The target is Hsp15, a ribosome-associated heat shock protein from Alphaproteobacteria: MTETQERQRIDKWLWFARMARTRSLAVALVAGGRVRLNGARVDAPGKGVKIGDVLTLNLPQGVRVARILGLPHRRGPAPEAAQCWLDLTGTAGPEDNSPGRGVDEDNADSTTLEM

The starting design is a 91-residue minibinder: HLSPEERLKRYTERMYELFKKENPELLKDFIRKMAEAERNGDEKLSDELDAELDKAIEKFVAKYGMTQKQAFEFLLKLMRKLEQAIKRALQ

The site on Hsp15 has a charged part and a more hydrophobic one. Binder helix 3 faces the first, with Glu43, Asp47 and Asp50 forming salt bridges among target Arg18, Arg21 and Arg75, while binder Asp54 hydrogen-bonds to target Thr22 and Ser24. Binder helix 4 faces the second, laying Gln68, Phe72, Leu75 and Leu76 across a short target helix (Ser24, Leu25, Ala28, Leu29, Ala31) and the neighboring loop residues Arg34 and Pro60.

Each trial mutates the best design so far. All the structures and binding outcomes here are computed predictions, and none has been measured.

## Trial 1: Phe72Ala

Would Phe72Ala be expected to raise or lower binding relative to the starting design? Raise it, most likely, and by a lot. On helix 4, the phenylalanine lies against target Ala28, Leu29 and Arg34, whereas alanine touches only Ala28. The binder shifts, bringing its Tyr16 and Lys20 against target Leu113 and its Ile31 against target Met115. The bulky ring may have been preventing a better overall fit. Ala72 is carried forward.

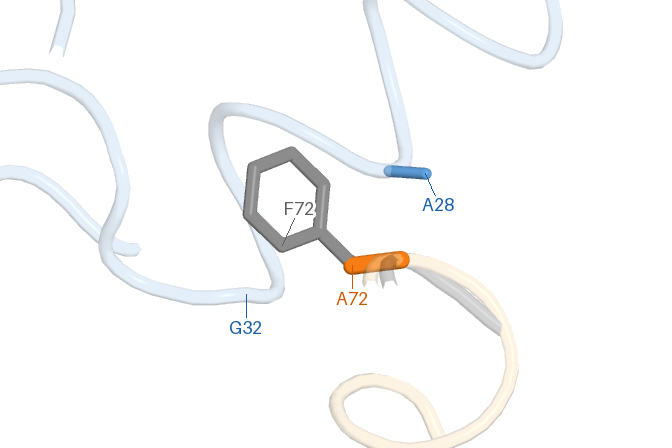
Phe72Ala near target Ala28 and Gly32, with the old binder laid onto the new pose, the old side chain in gray, the new in orange and target residues in blue. Dashes in these pictures mark polar contacts in a single prediction; the discussion ignores those that don't recur across predictions.

## Trial 2: Leu76Arg and Leu82Lys

Is Leu76Arg with Leu82Lys an improvement or a regression? A large predicted regression. Binder Leu76 nestles among target Leu25, Leu29, Arg34 and Pro60; arginine keeps only the proline contact and puts positive charge beside Arg34. Farther along helix 4, Lys82 loses the leucine's contact with target Leu113 and sits near target Arg21. Repulsion and lost packing probably both hurt, though the two mutations cannot be separated.

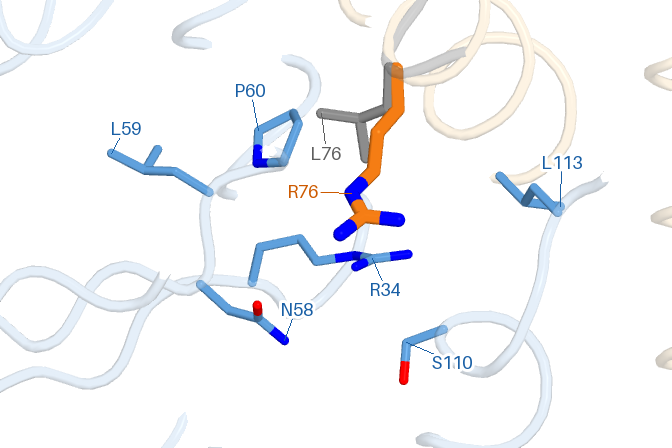
Leu76Arg near target Arg34, Leu59 and Pro60, with the old binder laid onto the new pose.

## Trial 3: Leu75Phe

If the best design so far acquires Leu75Phe, which way does binding move? Probably nowhere; the prediction stays flat. Both side chains reach from helix 4 to target Ser24 and Leu25, although binder Lys20 and Leu82 lose touch with target Leu113. There seems to be room for a ring but no reward for it, so Leu75 stays.

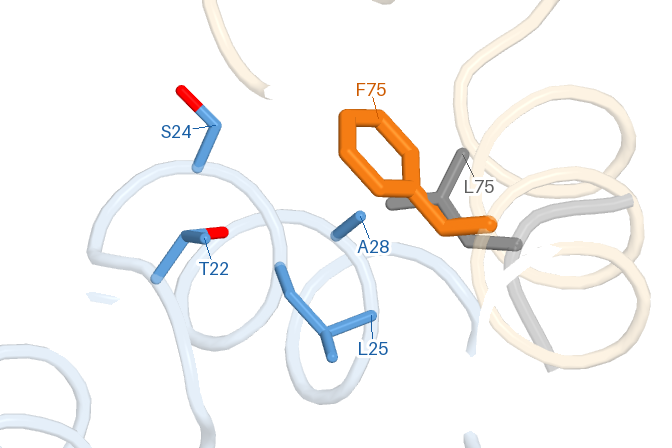
Leu75Phe beside target Thr22, Ser24, Leu25 and Ala28.

## Trial 4: Asp54Asn

Would you keep Asp54Asn or drop it? Either would do, since predicted binding hardly changes. Like aspartate, asparagine on helix 3 hydrogen-bonds to target Thr22 and Ser24, suggesting that the negative charge is dispensable here. A shift in pose adds packing with the short target helix and gives some up at the target's C-terminal tail. The design retains Asp54.

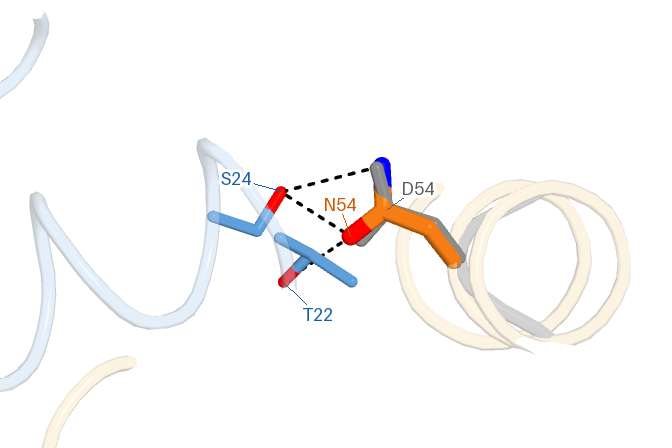
Asp54Asn at target Thr22 and Ser24, with the old binder laid onto the new pose.

## Trial 5: Asp47Tyr and Leu82Tyr

Should Asp47Tyr with Leu82Tyr raise or lower binding? The prediction is a sharp drop. Asp47, on binder helix 3, forms salt bridges with target Arg18 and Arg75, while tyrosine leans on target Trp15 instead. Nearby, binder Glu43 loses its hydrogen bond to the backbone of target Ala78. Binder position 82 trades target Leu113 for Met115. The lost salt bridges are the likeliest cause, but this pair does not isolate them.

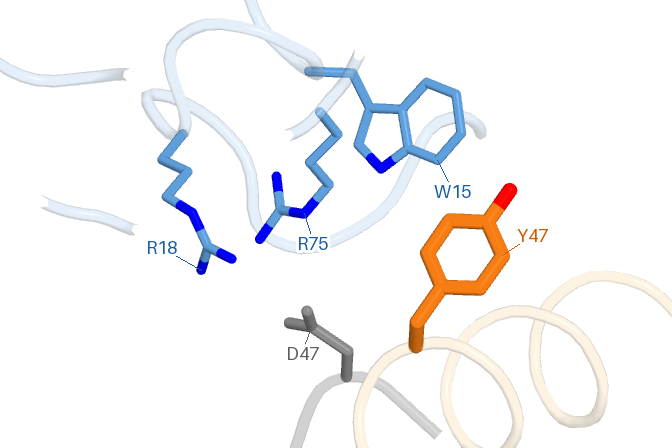
Asp47Tyr among target Trp15, Arg18 and Arg75.

## Trial 6: Asp54Gln

Is Asp54Gln a step forward or back from the best design so far? A step back in predicted binding. Glutamine still touches target Thr22, but the hydrogen bonds to Thr22 and Ser24 disappear and the binder shifts. Asparagine keeps those bonds with the same amide group, so the extra methylene probably carries the amide out of position.

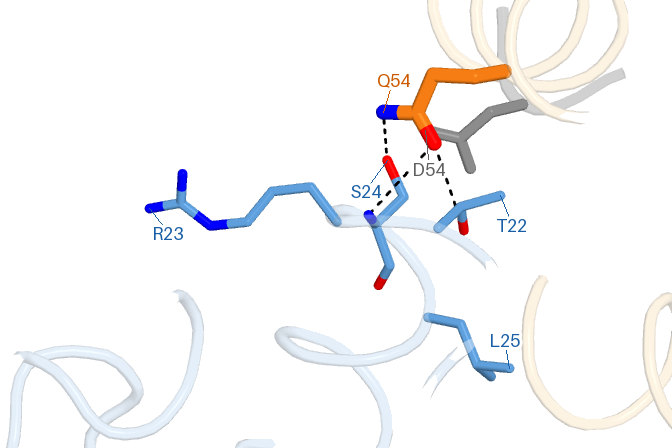
Asp54Gln beside target Thr22, Arg23, Ser24 and Leu25.

## Trial 7: Asp50Tyr and Glu83Arg

Suppose the binder takes on Asp50Tyr and Glu83Arg: where does binding go? Steeply downward, by prediction. Asp50 on helix 3 and Glu83 on helix 4 both form salt bridges with target Arg21. The variant cannot be placed reliably on the target, so its new contacts are unknown. Removing both acidic partners of Arg21 is a plausible cause, with each mutation's share unresolved.

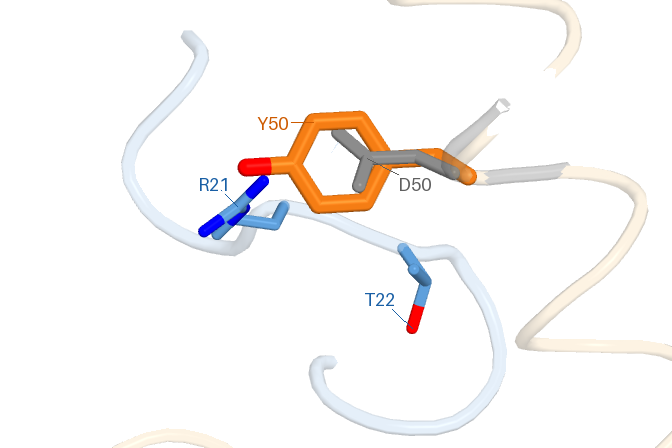
Asp50Tyr near target Arg21 and Thr22, with the variant laid onto the earlier design's pose.

## Trial 8: Asp47Glu and Lys81Leu

Is Asp47Glu with Lys81Leu one to keep or to drop? Drop it; modelled binding suffers. Binder Glu47 preserves the salt bridges to target Arg18 and Arg75. On helix 4, Leu81 still rests on the target's tail but lacks the lysine's hydrogen bond to the backbone of target Thr111. Binder Glu43 and Leu75 also lose some packing. The longer acid may disturb its neighbors, or the missing hydrogen bond may matter.

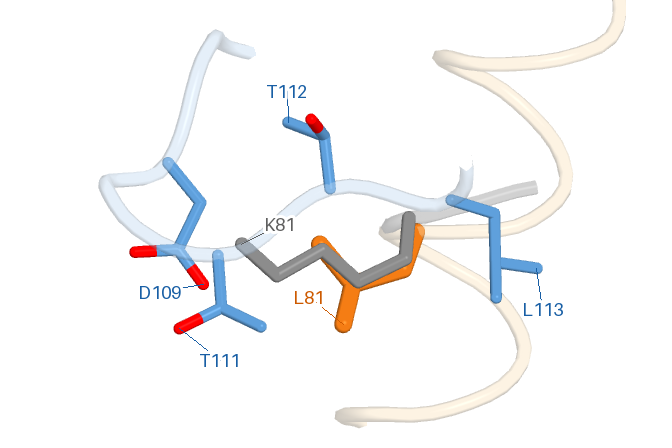
Lys81Leu beside target Asp109, Thr111, Thr112 and Leu113.

## Trial 9: Asp54Thr and Leu82Ala

Would Asp54Thr with Leu82Ala be expected to strengthen or weaken binding? Weaken it, most likely. Threonine only grazes target Thr22 and Ser24, where aspartate makes hydrogen bonds. Alanine gives up the leucine's hold on target Leu113, and other tail contacts go as the binder shifts. The result fits a need for hydrogen bonds from binder position 54, though either mutation could contribute.

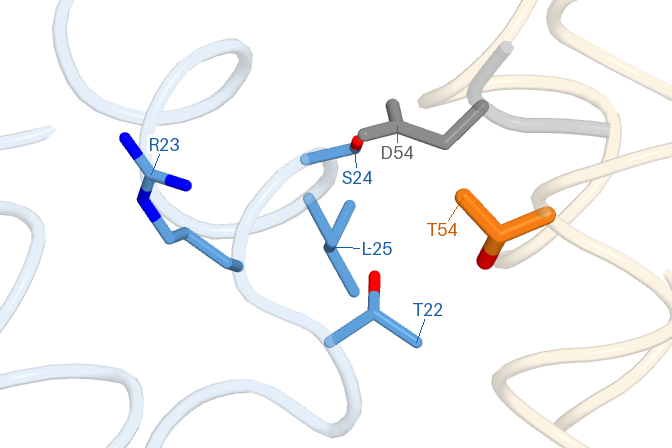
Asp54Thr beside target Thr22, Arg23, Ser24 and Leu25.

## Trial 10: Asp54Asn and Leu75Ala

Does Asp54Asn with Leu75Ala improve on the best design so far or fall behind it? It falls behind in predicted binding. Binder Asn54 again keeps its hydrogen bonds, but Ala75 scarcely reaches target Leu25, where leucine sits against both Ser24 and Leu25. Because Asp54Asn alone is neutral, the loss points to Leu75Ala, probably because a methyl group is too small to cover this surface.

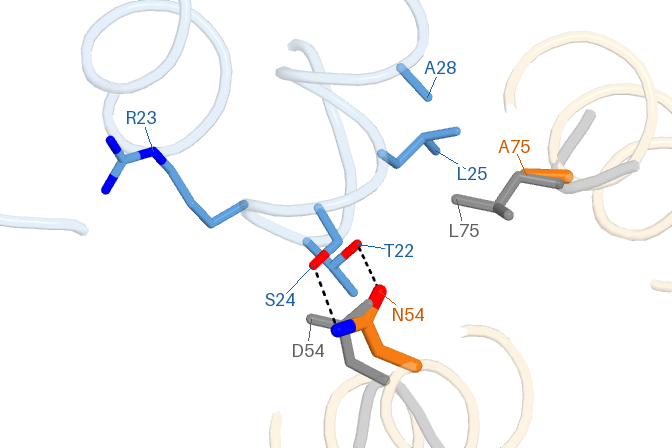
Asp54Asn and Leu75Ala around target Thr22, Ser24, Leu25 and Ala28.

## Trial 11: Arg80Asp and Glu83Arg

If helix 4 acquires Arg80Asp and Glu83Arg, which way would binding be expected to move? Upward, most likely. Binder position 80 touches target Pro60 before and after, while position 83 exchanges a salt bridge with target Arg21 for packing against target Gln61. The pose shifts, and binder Leu76 leaves target Pro60.

These contacts do not clearly explain the gain or assign it to either mutation. They do show that Arg83 can be accommodated, which casts more suspicion on Asp50Tyr in trial 7. Both mutations are carried forward, joining Ala72.

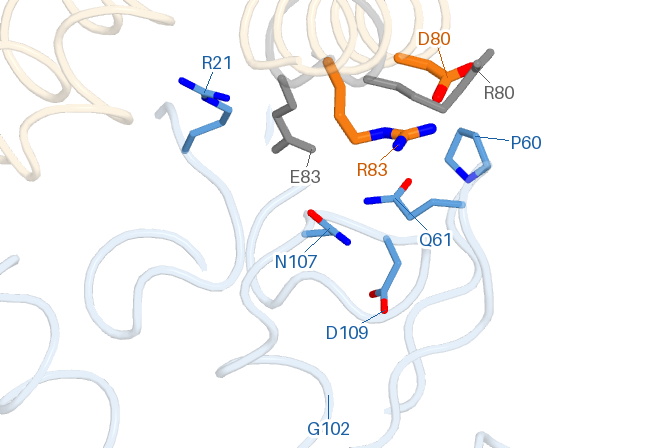
Arg80Asp and Glu83Arg with nearby target residues, including Arg21, Pro60 and Gln61.

## Trial 12: Gln68Val

Would you take Gln68Val or leave it? Either way, computed binding is about the same. Glutamine on helix 4 rests against target Ala31, and valine only brushes it as the pose shifts. That contact appears to contribute little, and Gln68 remains.

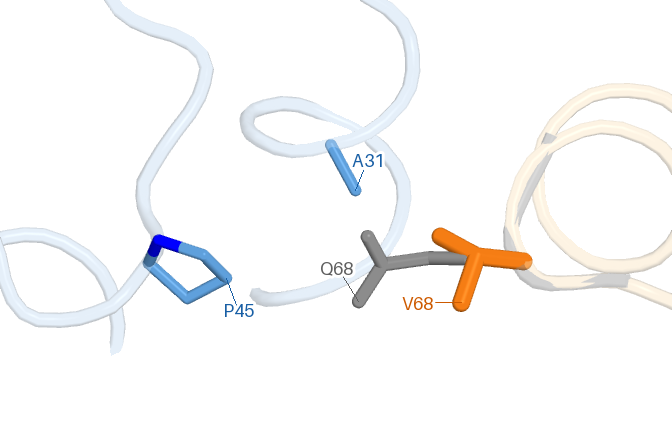
Gln68Val near target Ala31 and Pro45.

## Trial 13: Glu43Tyr

Is Glu43Tyr likely to raise or lower binding? It lowers predicted binding severely. The glutamate on helix 3 forms a salt bridge with target Arg18, tucks against target Pro77 and Ala78, and hydrogen-bonds to the Ala78 backbone. Tyrosine finds no lasting contact. A carboxylate can engage both an arginine and a backbone amide, a job the neutral ring apparently cannot take over.

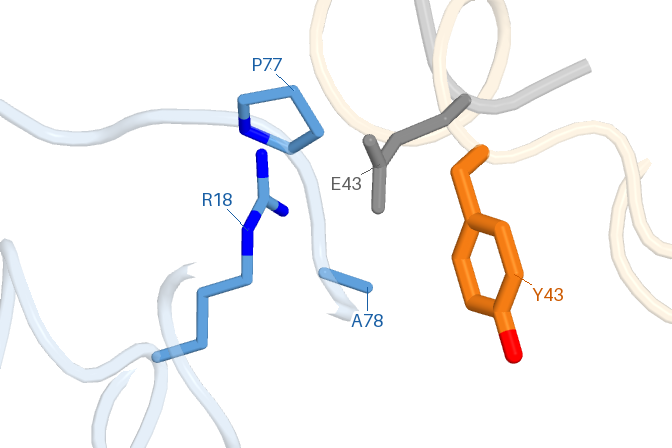
Glu43Tyr beside target Arg18, Pro77 and Ala78.

## Trial 14: Ser46Asp

Is Ser46Asp an improvement or a regression? A regression, according to the prediction. Serine on helix 3 makes only glancing contact with target Arg21, while aspartate forms a salt bridge with it and the binder shifts. The contacts alone do not explain the loss. One possibility is that another acid crowds binder Asp50, which already pairs with that arginine.

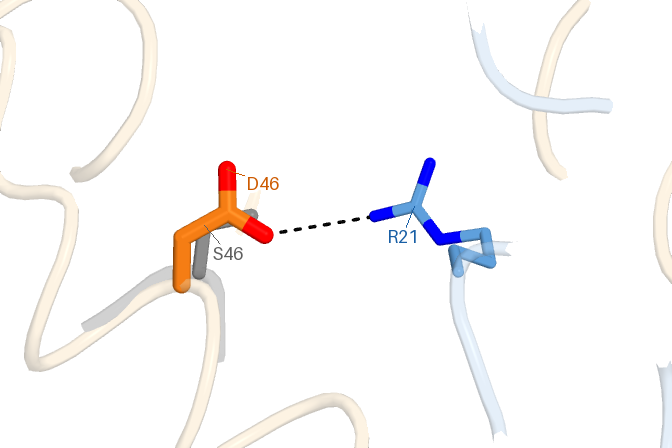
Ser46Asp next to target Arg21.

## Trial 15: Leu75Ile

Give the best design so far Leu75Ile, and where does binding head? Upward, in the prediction. Both isomers lie against target Ser24, Leu25 and Ala28, and binder Asp54 even loses its hydrogen bond to target Thr22, so the contacts offer no obvious reason. Isoleucine branches closer to the backbone and may fit the short target helix more snugly. Ile75 is carried forward.

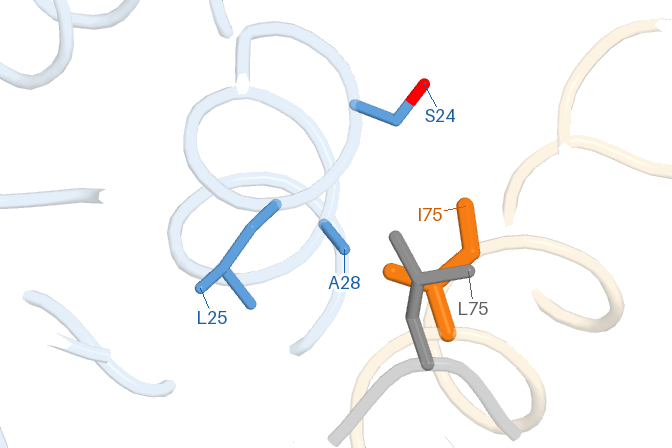
Leu75Ile against target Ser24, Leu25 and Ala28.

## Trial 16: Asp50Leu

Would you keep Asp50Leu or drop it? Drop it; predicted binding suffers badly. The aspartate on helix 3 touches target Arg21 and Thr22 and forms a salt bridge with the arginine. Leucine has no stable partner, and the binder adopts a different pose. The two side chains branch similarly, so the missing carboxylate is the probable cause.

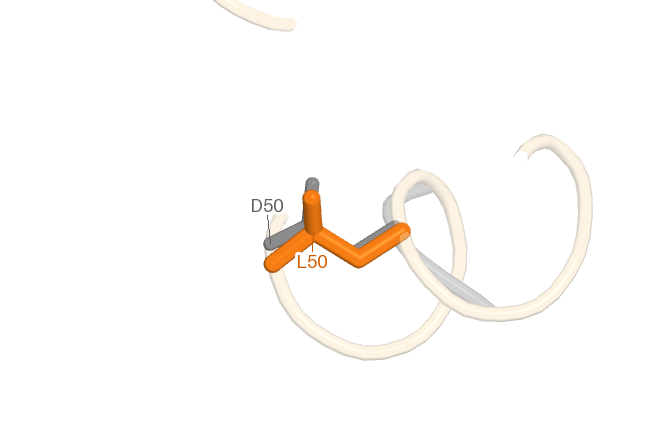
Asp50Leu with the old binder laid onto the new pose and no target residue close enough to draw.

## Trial 17: Glu73Asp

Would Glu73Asp be expected to raise or lower binding? Neither; it likely leaves binding unchanged. Glutamate reaches from helix 4 to form a salt bridge with target Arg34, while the shorter aspartate makes no consistent contact. This salt bridge seems to be worth little, and Glu73 stays.

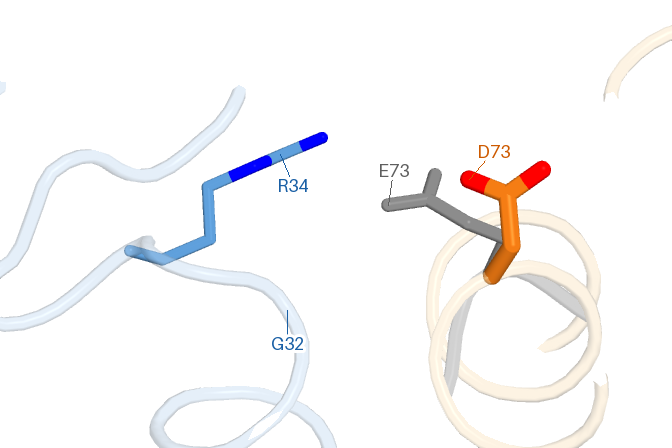
Glu73Asp near target Gly32 and Arg34.

## The resulting design

The best design overall comes from trial 15 and combines Phe72Ala, Leu75Ile, Arg80Asp and Glu83Arg. It is predicted to bind far better than the start, with a confidently modelled interface.

Its sequence is: HLSPEERLKRYTERMYELFKKENPELLKDFIRKMAEAERNGDEKLSDELDAELDKAIEKFVAKYGMTQKQAAEFILKLMDKLRQAIKRALQ

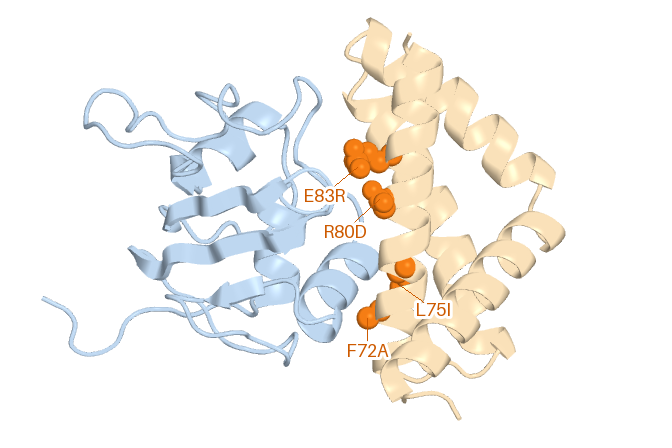
The whole final complex, with the target in pale blue, the binder in pale orange and side chains that differ from the start as orange spheres.

## What Hsp15 wants from a binder

The predictions favor a row of acids on binder helix 3 facing target Arg18, Arg21 and Arg75. Binder Glu43 and Asp50 have the clearest support, while Asp47 looks important but is only changed alongside other mutations. Binder position 54 suits a short hydrogen-bonding side chain, aspartate or asparagine, next to target Thr22 and Ser24.

On binder helix 4, they favor a close hydrophobic fit to the short target helix: a small alanine at 72, a larger side chain at 75, with isoleucine the best of those tried, and probably leucine at 76. Binder Asp80 and Arg83 are favored as a pair beside target Pro60 and Gln61, while binder positions 68 and 73 tolerate the substitutions tried.

The changes to avoid are replacing the key helix 3 acids with aromatic or aliphatic residues, lengthening position 54, trimming position 75 and, probably, putting positive charges beside the target's arginines. An extra salt bridge is no guarantee of better predicted binding either, as Ser46Asp shows.